# A minibinder against a DUF1642 domain-containing protein

The starting design is a helical minibinder of 69 residues, and its target is a DUF1642 domain-containing protein, possibly just one domain of it. All structures and binding effects described here come from computation, and none has been measured in a laboratory.

Target sequence: MKEIEELKDRLRNEMVTRMDDSDIVDILTVLQRVEEEIDDWKQSHDKVARALEKSERDHKETMDLLHDTSKSQVQRIEVAELILNLFEVGKKYKIITFDTDYGYTEQKCFVKGKTEERLLLDIYEPFETKGCWIHWTELDAIKEIE

Starting design: NSRRRLSREELERALRELLARVRAKGGRMTEDDKSDLIFYLKQVLRQGFEAELMELIREIGRLVEAANQ

Predicted starting complex, target first:
Amino acid sequence: MKEIEELKDRLRNEMVTRMDDSDIVDILTVLQRVEEEIDDWKQSHDKVARALEKSERDHKETMDLLHDTSKSQVQRIEVAELILNLFEVGKKYKIITFDTDYGYTEQKCFVKGKTEERLLLDIYEPFETKGCWIHWTELDAIKEIE
Amino acid sequence: NSRRRLSREELERALRELLARVRAKGGRMTEDDKSDLIFYLKQVLRQGFEAELMELIREIGRLVEAANQ
Repeated sequence: MKEIEELKDRLRNEMVTRMDDSDIVDILTVLQRVEEEIDDWKQSHDKVARALEKSERDHKETMDLLHDTSKSQVQRIEVAELILNLFEVGKKYKIITFDTDYGYTEQKCFVKGKTEERLLLDIYEPFETKGCWIHWTELDAIKEIE
Repeated sequence: NSRRRLSREELERALRELLARVRAKGGRMTEDDKSDLIFYLKQVLRQGFEAELMELIREIGRLVEAANQ
């Protein structure tokens, strides 16, 4: 604040005791400028503070959504594991499956393999189909274990 | 088994009953128990993975895994 320091120097040198109207106007002009600079800084600070608050809120909302989505995906994996653990590779089962086009279908099958989400089946009743992949969501019931 | 949607309270009760049956059998499951488990798990999926229900499911899983040596 160069203008303020200059005014202070004039006051220290006792110019105030010899002031005329021109000196008074100079002092008021510097004070007016200082007030304007302070107000500008306050407005800029308030604008930045509001933007930061908004950014913090937006970040928190995003992190909460990501956390909820990640938690749900972990829980779906846990459910898939539990269902698929009911089946052993190399064994035969009578199952009920659900398909949106055909509805519920009772099938006899042989489990050839498993992934984290699917069974690889050979179906032999009611119709033969080899190498059929069934997602855990399509498994509805186990009727027999052979 | 009934195909109707279960309430949250009905599903919790059903899972607790299944857990008790599986625990009493040392983690072994009958065909009916396995079918019930599949049905209840799909209900938990539809209801948004409630924390208490997930705890029951995890306990059933631990018992079954231990029995499948």

Binder helix 2 lies between a target helix, which carries V79, L82, I83 and L86, and the target's C-terminal stretch from W136 to I145. Binder helix 3 meets the same target helix around Q75 and E78, while the binder's N-terminal loop reaches target Y104 and D140. Each mutation is made in the binder and compared with the working design, the best one up to that point.

## Helix 3 and the N-terminal loop

With R to K at position 58, the design is expected to be a weaker binder. The arginine in helix 3 forms a salt bridge with target E78, which the lysine hardly reaches. The charge is unchanged, so arginine's greater length and broad guanidinium group probably matter here. R58 stays.

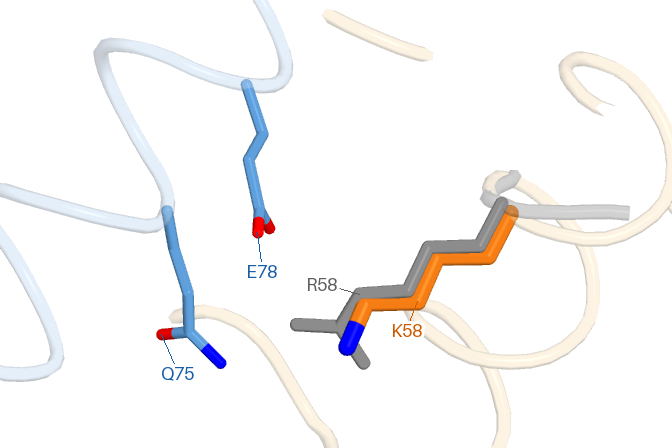
R to K at position 58 near target Q75 and E78, with the old side chain in gray, the new one in orange and target residues in blue. Each close-up shows one of several predicted models, with close polar atoms joined by dashes; the text follows the consensus of the predictions, so the two can differ.

Changing R to Q at position 3 is predicted to be tolerated, with no clear gain. Glutamine still rests against target Y104, but gives up arginine's hydrogen bond to it and the salt bridge with target D140. These polar contacts from a loop seem to contribute little. The working design keeps R3.

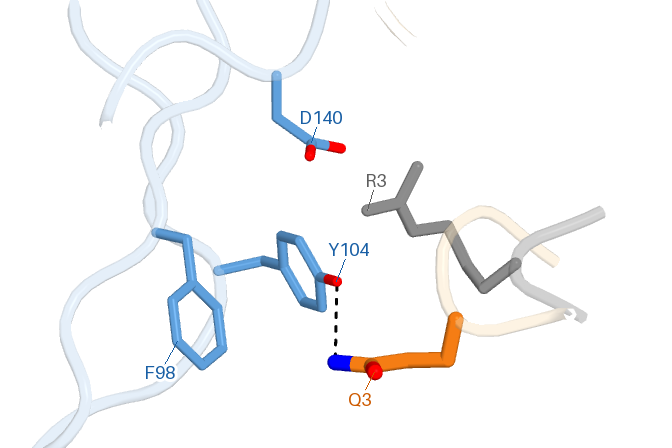
R to Q at position 3, with target F98, Y104 and D140.

## Helix 2 along the target's C-terminal stretch

The mutation E to D at position 31 is computed to be favorable. Glutamate lies against target K143, E144 and I145, whereas the shorter aspartate touches only K143. Elsewhere, binder K42 gains a salt bridge with target D140, and binder F49 reaches target V79. Drawing a negative charge back from E144 while staying near K143 may explain the gain. D31 enters the working design.

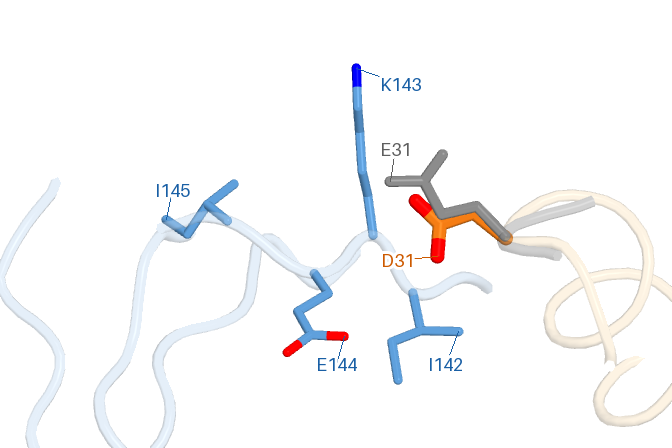
E to D at position 31, beside target I142, K143, E144 and I145.

For K to Y at position 42, the predicted effect is strongly negative. Lysine packs against target T137, donates hydrogen bonds to the backbone of T137 and L139, and pairs with D140. Tyrosine merely grazes T137 and D140. A rigid ring is probably a poor substitute for a flexible chain that delivers an amino group to backbone carbonyls. The mutation is dropped.

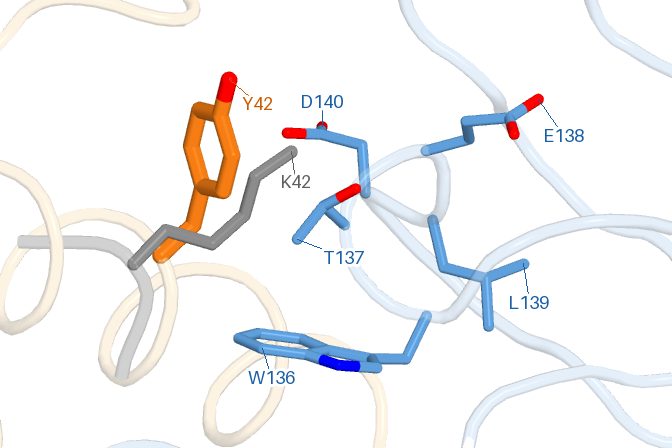
K to Y at position 42, with target residues W136 through D140.

A design with K to F at position 42 is expected to be a much weaker binder. No reliable bound arrangement emerges, so its contacts cannot be described. Phenylalanine's side chain has neither a charge nor a hydrogen-bond donor, so it cannot reproduce lysine's polar interactions. K42 remains.

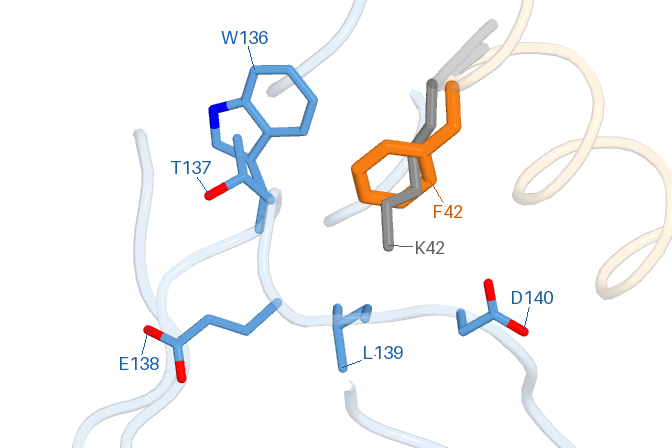
K to F at position 42, shown with target W136 through D140.

Mutating I to Y at position 38 is predicted to be severely damaging. Isoleucine sits in the middle of helix 2's binding face, among target I83, L86, D140, A141 and I142. With tyrosine, the binder cannot be placed on the target with confidence. The large ring plausibly overfills the space between the target's helix and strand, and I38 is retained.

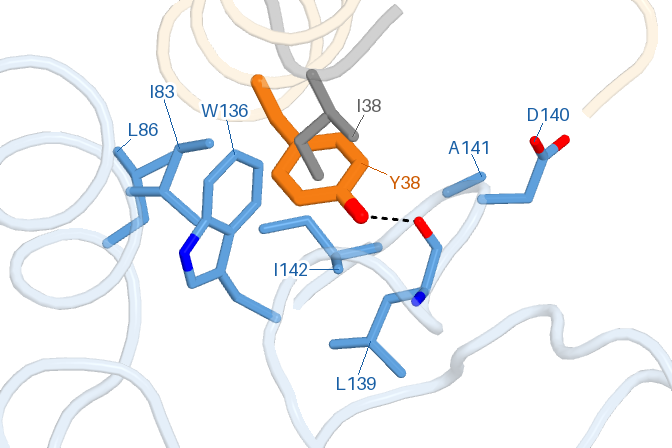
I to Y at position 38, among target I83, L86, W136 and L139 through I142.

The change of K to R at position 34 is predicted to be advantageous. Both side chains lie against target L86 and I142, so their role appears to be packing rather than charge pairing. Nearby, binder L37 gains contact with target L86, I38 trades target I83 for F87, and K42 gains target W136 while losing its salt bridge to D140. Arginine may seat the helix better, though its own contacts do not show why. R34 joins D31 in the working design.

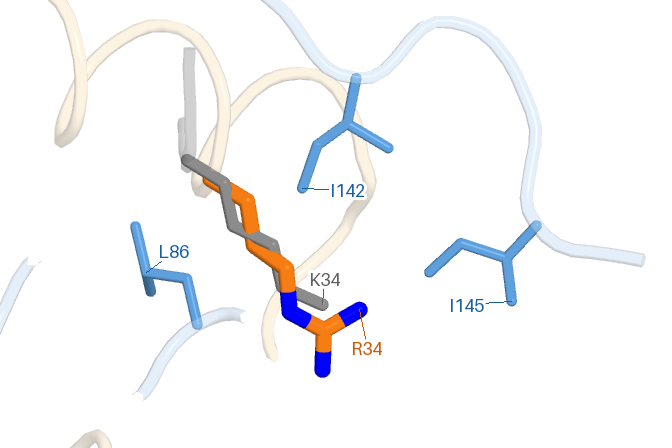
K to R at position 34, next to target L86, I142 and I145.

## The hydrophobic face and the binder's supporting helices

Replacing L with A at position 41 is computed to be roughly neutral. Leucine covers target V79, L82 and I83, while alanine touches I83 and W136. Binder L37 picks up target L82 and I83, and I38 regains I83, so the neighbors may compensate for the missing bulk. The working design keeps L41.

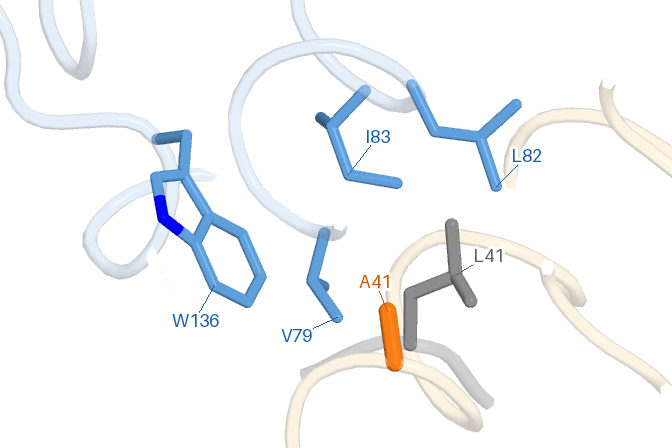
L to A at position 41, with target V79, L82, I83 and W136.

For L to V at position 19, the predicted effect is negligible. This site is in helix 1, and neither residue makes lasting contact with the target. A modest hydrophobic swap away from the interface apparently leaves the binding face intact. It is not carried forward.

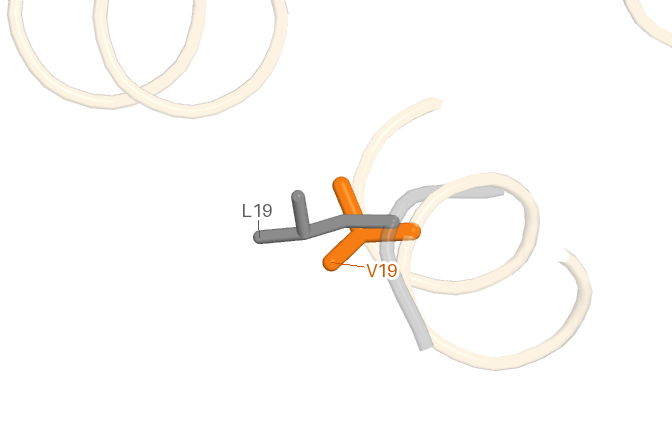
L to V at position 19, with no target residue near enough to be drawn.

The mutation L to K at position 45 is predicted to be tolerated. Leucine in helix 2 contacts target R76, V79, A80 and W136, and the model also shows a backbone hydrogen bond with R76. Lysine lies against W136 and T137 instead, while binder L37 and I38 gain target I83. Lysine's hydrocarbon stem may supply enough packing to offset the loss. With no clear gain, L45 stays.

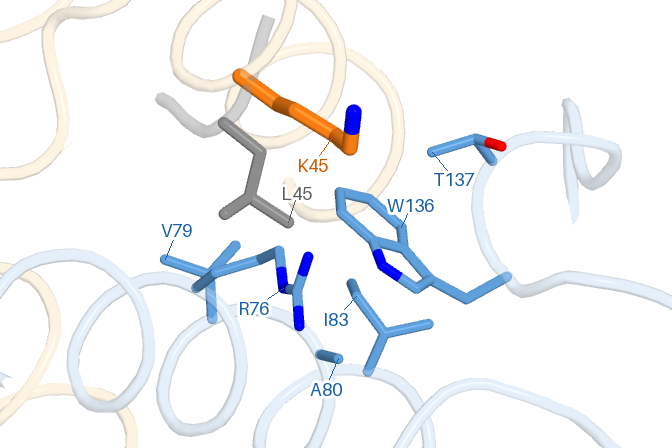
L to K at position 45, with target R76, V79, A80, I83, W136 and T137.

Introducing K to P at position 42 is computed to be highly unfavorable. Proline touches target W136 but loses lysine's hydrogen bonds to the T137 and L139 backbone, and the binder shifts on the target. Proline also lacks the amide hydrogen that a helix needs, so distortion of helix 2 may add to the cost. The design is set aside.

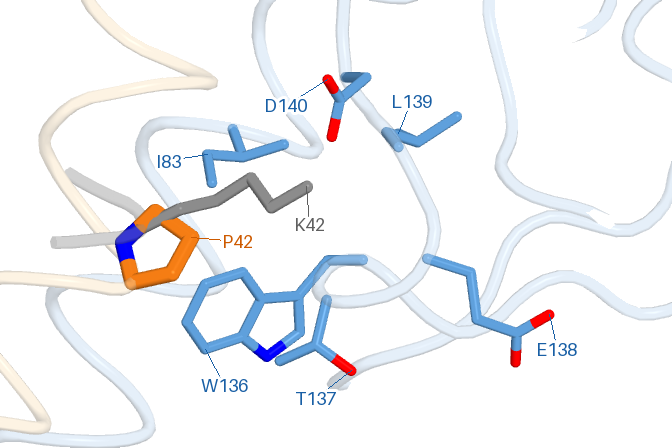
K to P at position 42, near target I83 and W136 through D140.

With M to F at position 54, the design is expected to bind about as well as the working design. Methionine in helix 3 packs against target Q75, E78 and V79, and phenylalanine keeps Q75 and E78. This spot seems to have room for a ring without rewarding it. M54 is kept.

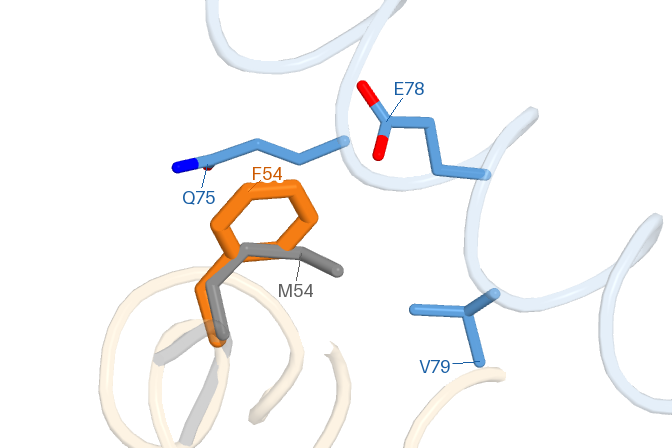
M to F at position 54, beside target Q75, E78 and V79.

The predicted effect of L to V at position 41 is negative. Valine holds on to target V79 and I83 but loses L82, and binder L45 loses target A80 and its hydrogen bond with R76. Since the smaller alanine is tolerated, lost bulk alone cannot explain this. Valine branches next to the backbone and suits helices less well than leucine or alanine, which may be the difference. L41 remains.

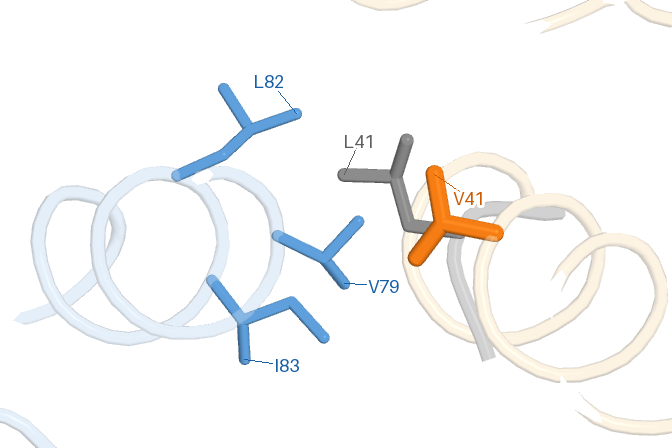
L to V at position 41, with target V79, L82 and I83.

Mutating L to F at position 37 is expected to give a far weaker binder. Leucine touches target L86, and phenylalanine reaches L82 as well. However, binder I38 trades target F87 for I83, K42 loses target W136, and L45 loses its hydrogen bond with target R76. The ring may nudge helix 2 out of its preferred seat, so the added contact is no sign of a better fit. L37 stays.

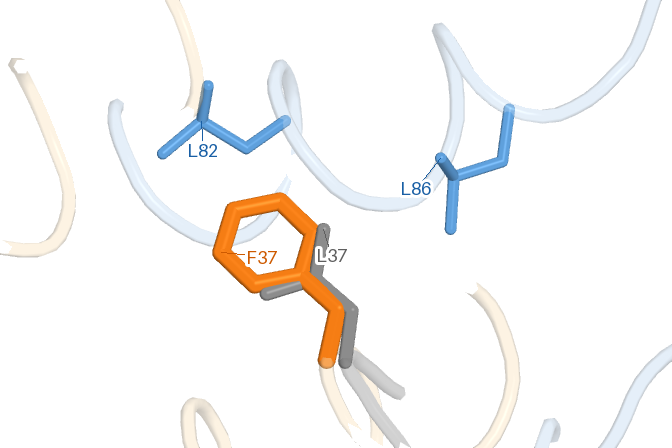
L to F at position 37, against target L82 and L86.

## The target's backbone near T137 and the edge near Q75

The change of K to M at position 42 is predicted to be damaging. Methionine packs against target I83 and L139 through I142, but cannot make lysine's hydrogen bonds to the backbone. Binder S35 also loses its hydrogen bond to the backbone of target I142, and D31 now pairs with target K91 while approaching the like-charged E88. Hydrophobic packing does not appear to replace the polar anchoring, and the mutation is not adopted.

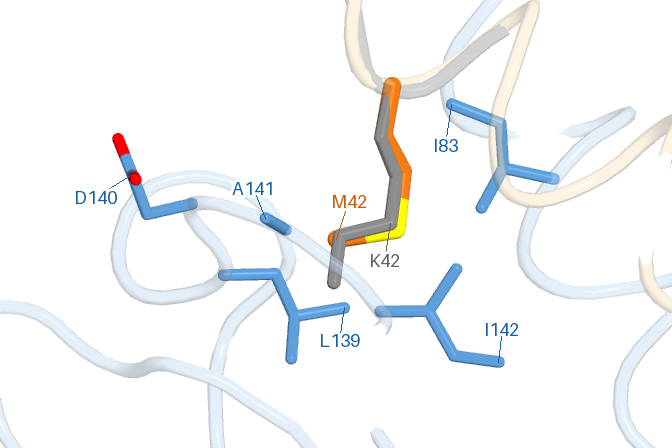
K to M at position 42, with the old binder overlaid on the new pose and target I83 and L139 through I142 drawn.

A design with A to R at position 51 is computed to be very unfavorable. Alanine in helix 3 just brushes target Q75, and arginine finds no stable partner on the target. Binder L45 loses its contacts with target R76, and I38 loses target F87. The local contacts do not explain so large an effect, though a bulky charged residue might disturb how the binder's helices sit. A51 is retained.

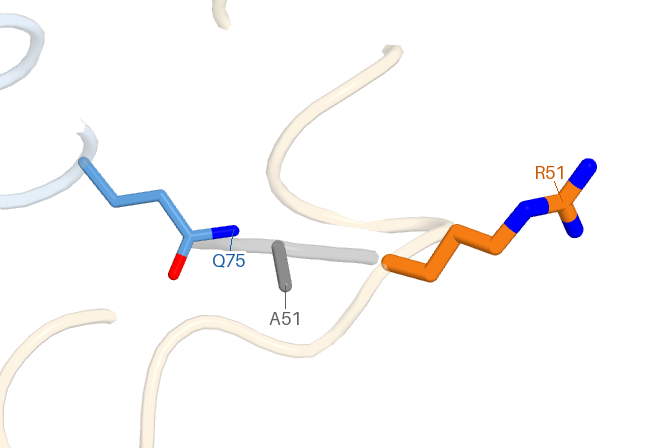
A to R at position 51, near target Q75.

With K to R at position 42, the design is expected to be a weaker binder. Arginine preserves the hydrogen bonds to the backbone of target T137 and L139 and adds a salt bridge with D140. Its packing moves from T137 to L139, and binder N68 loses contact with target E88. These contacts offer no clear reason for the decline, but lysine's compact tip may fit the site better. K42 stays.

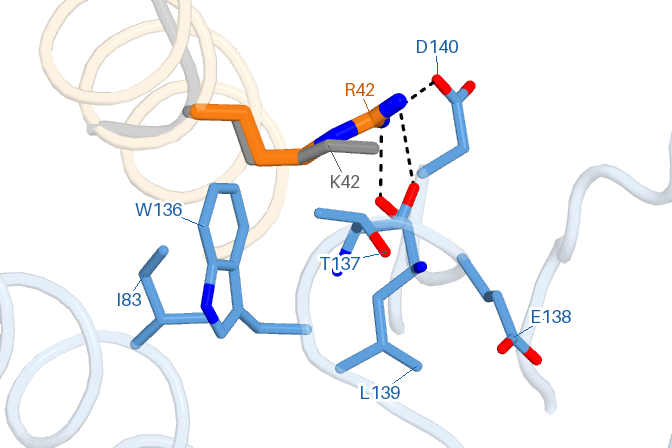
K to R at position 42, with target I83 and W136 through D140.

## The interface as a whole

The best design carries E to D at position 31 and K to R at position 34. It is predicted to be a much stronger binder than the starting design, and its interface is modelled with confidence.

Final design: NSRRRLSREELERALRELLARVRAKGGRMTDDDRSDLIFYLKQVLRQGFEAELMELIREIGRLVEAANQ

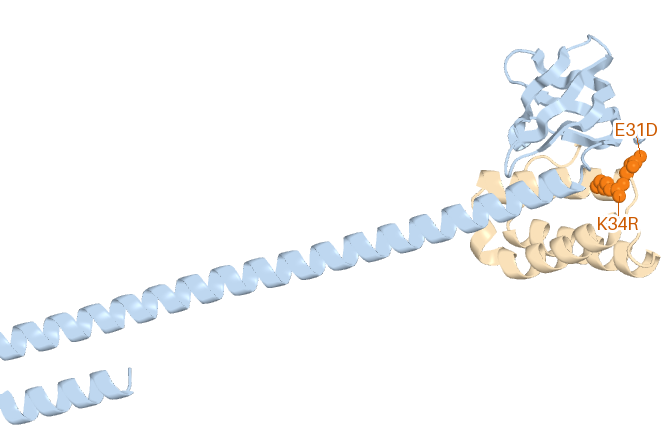
The final complex, with the target in pale blue, the binder in pale orange and side chains that differ from the start as orange spheres.

The predictions favor a helix whose aliphatic residues, L37, I38, L41 and L45, cover the target's hydrophobic face from V79 to F87, along with W136 and I142. Positions 37 and 38 do poorly with the aromatic rings tried. Position 41 accepts alanine but not valine, and position 45 accepts lysine.

Beside that face, the predictions favor lysine at position 42, bonded to the backbone of target T137 and L139, over every replacement tried, even arginine. They also prefer aspartate to glutamate at position 31, and arginine to lysine at position 34, over target L86 and I142. Binder S35, never varied, bonds to the I142 backbone.

On helix 3, the modelled preference is for arginine at position 58, reaching target E78, and for alanine over arginine at position 51, while position 54 takes methionine or phenylalanine. Binder E50 pairs with target R76, and V64 and N68 lie near target N85, though these positions are untested. Overall, the predictions favor a snug fit with well-placed polar groups, and added bulk or an extra salt bridge is no assurance of improvement.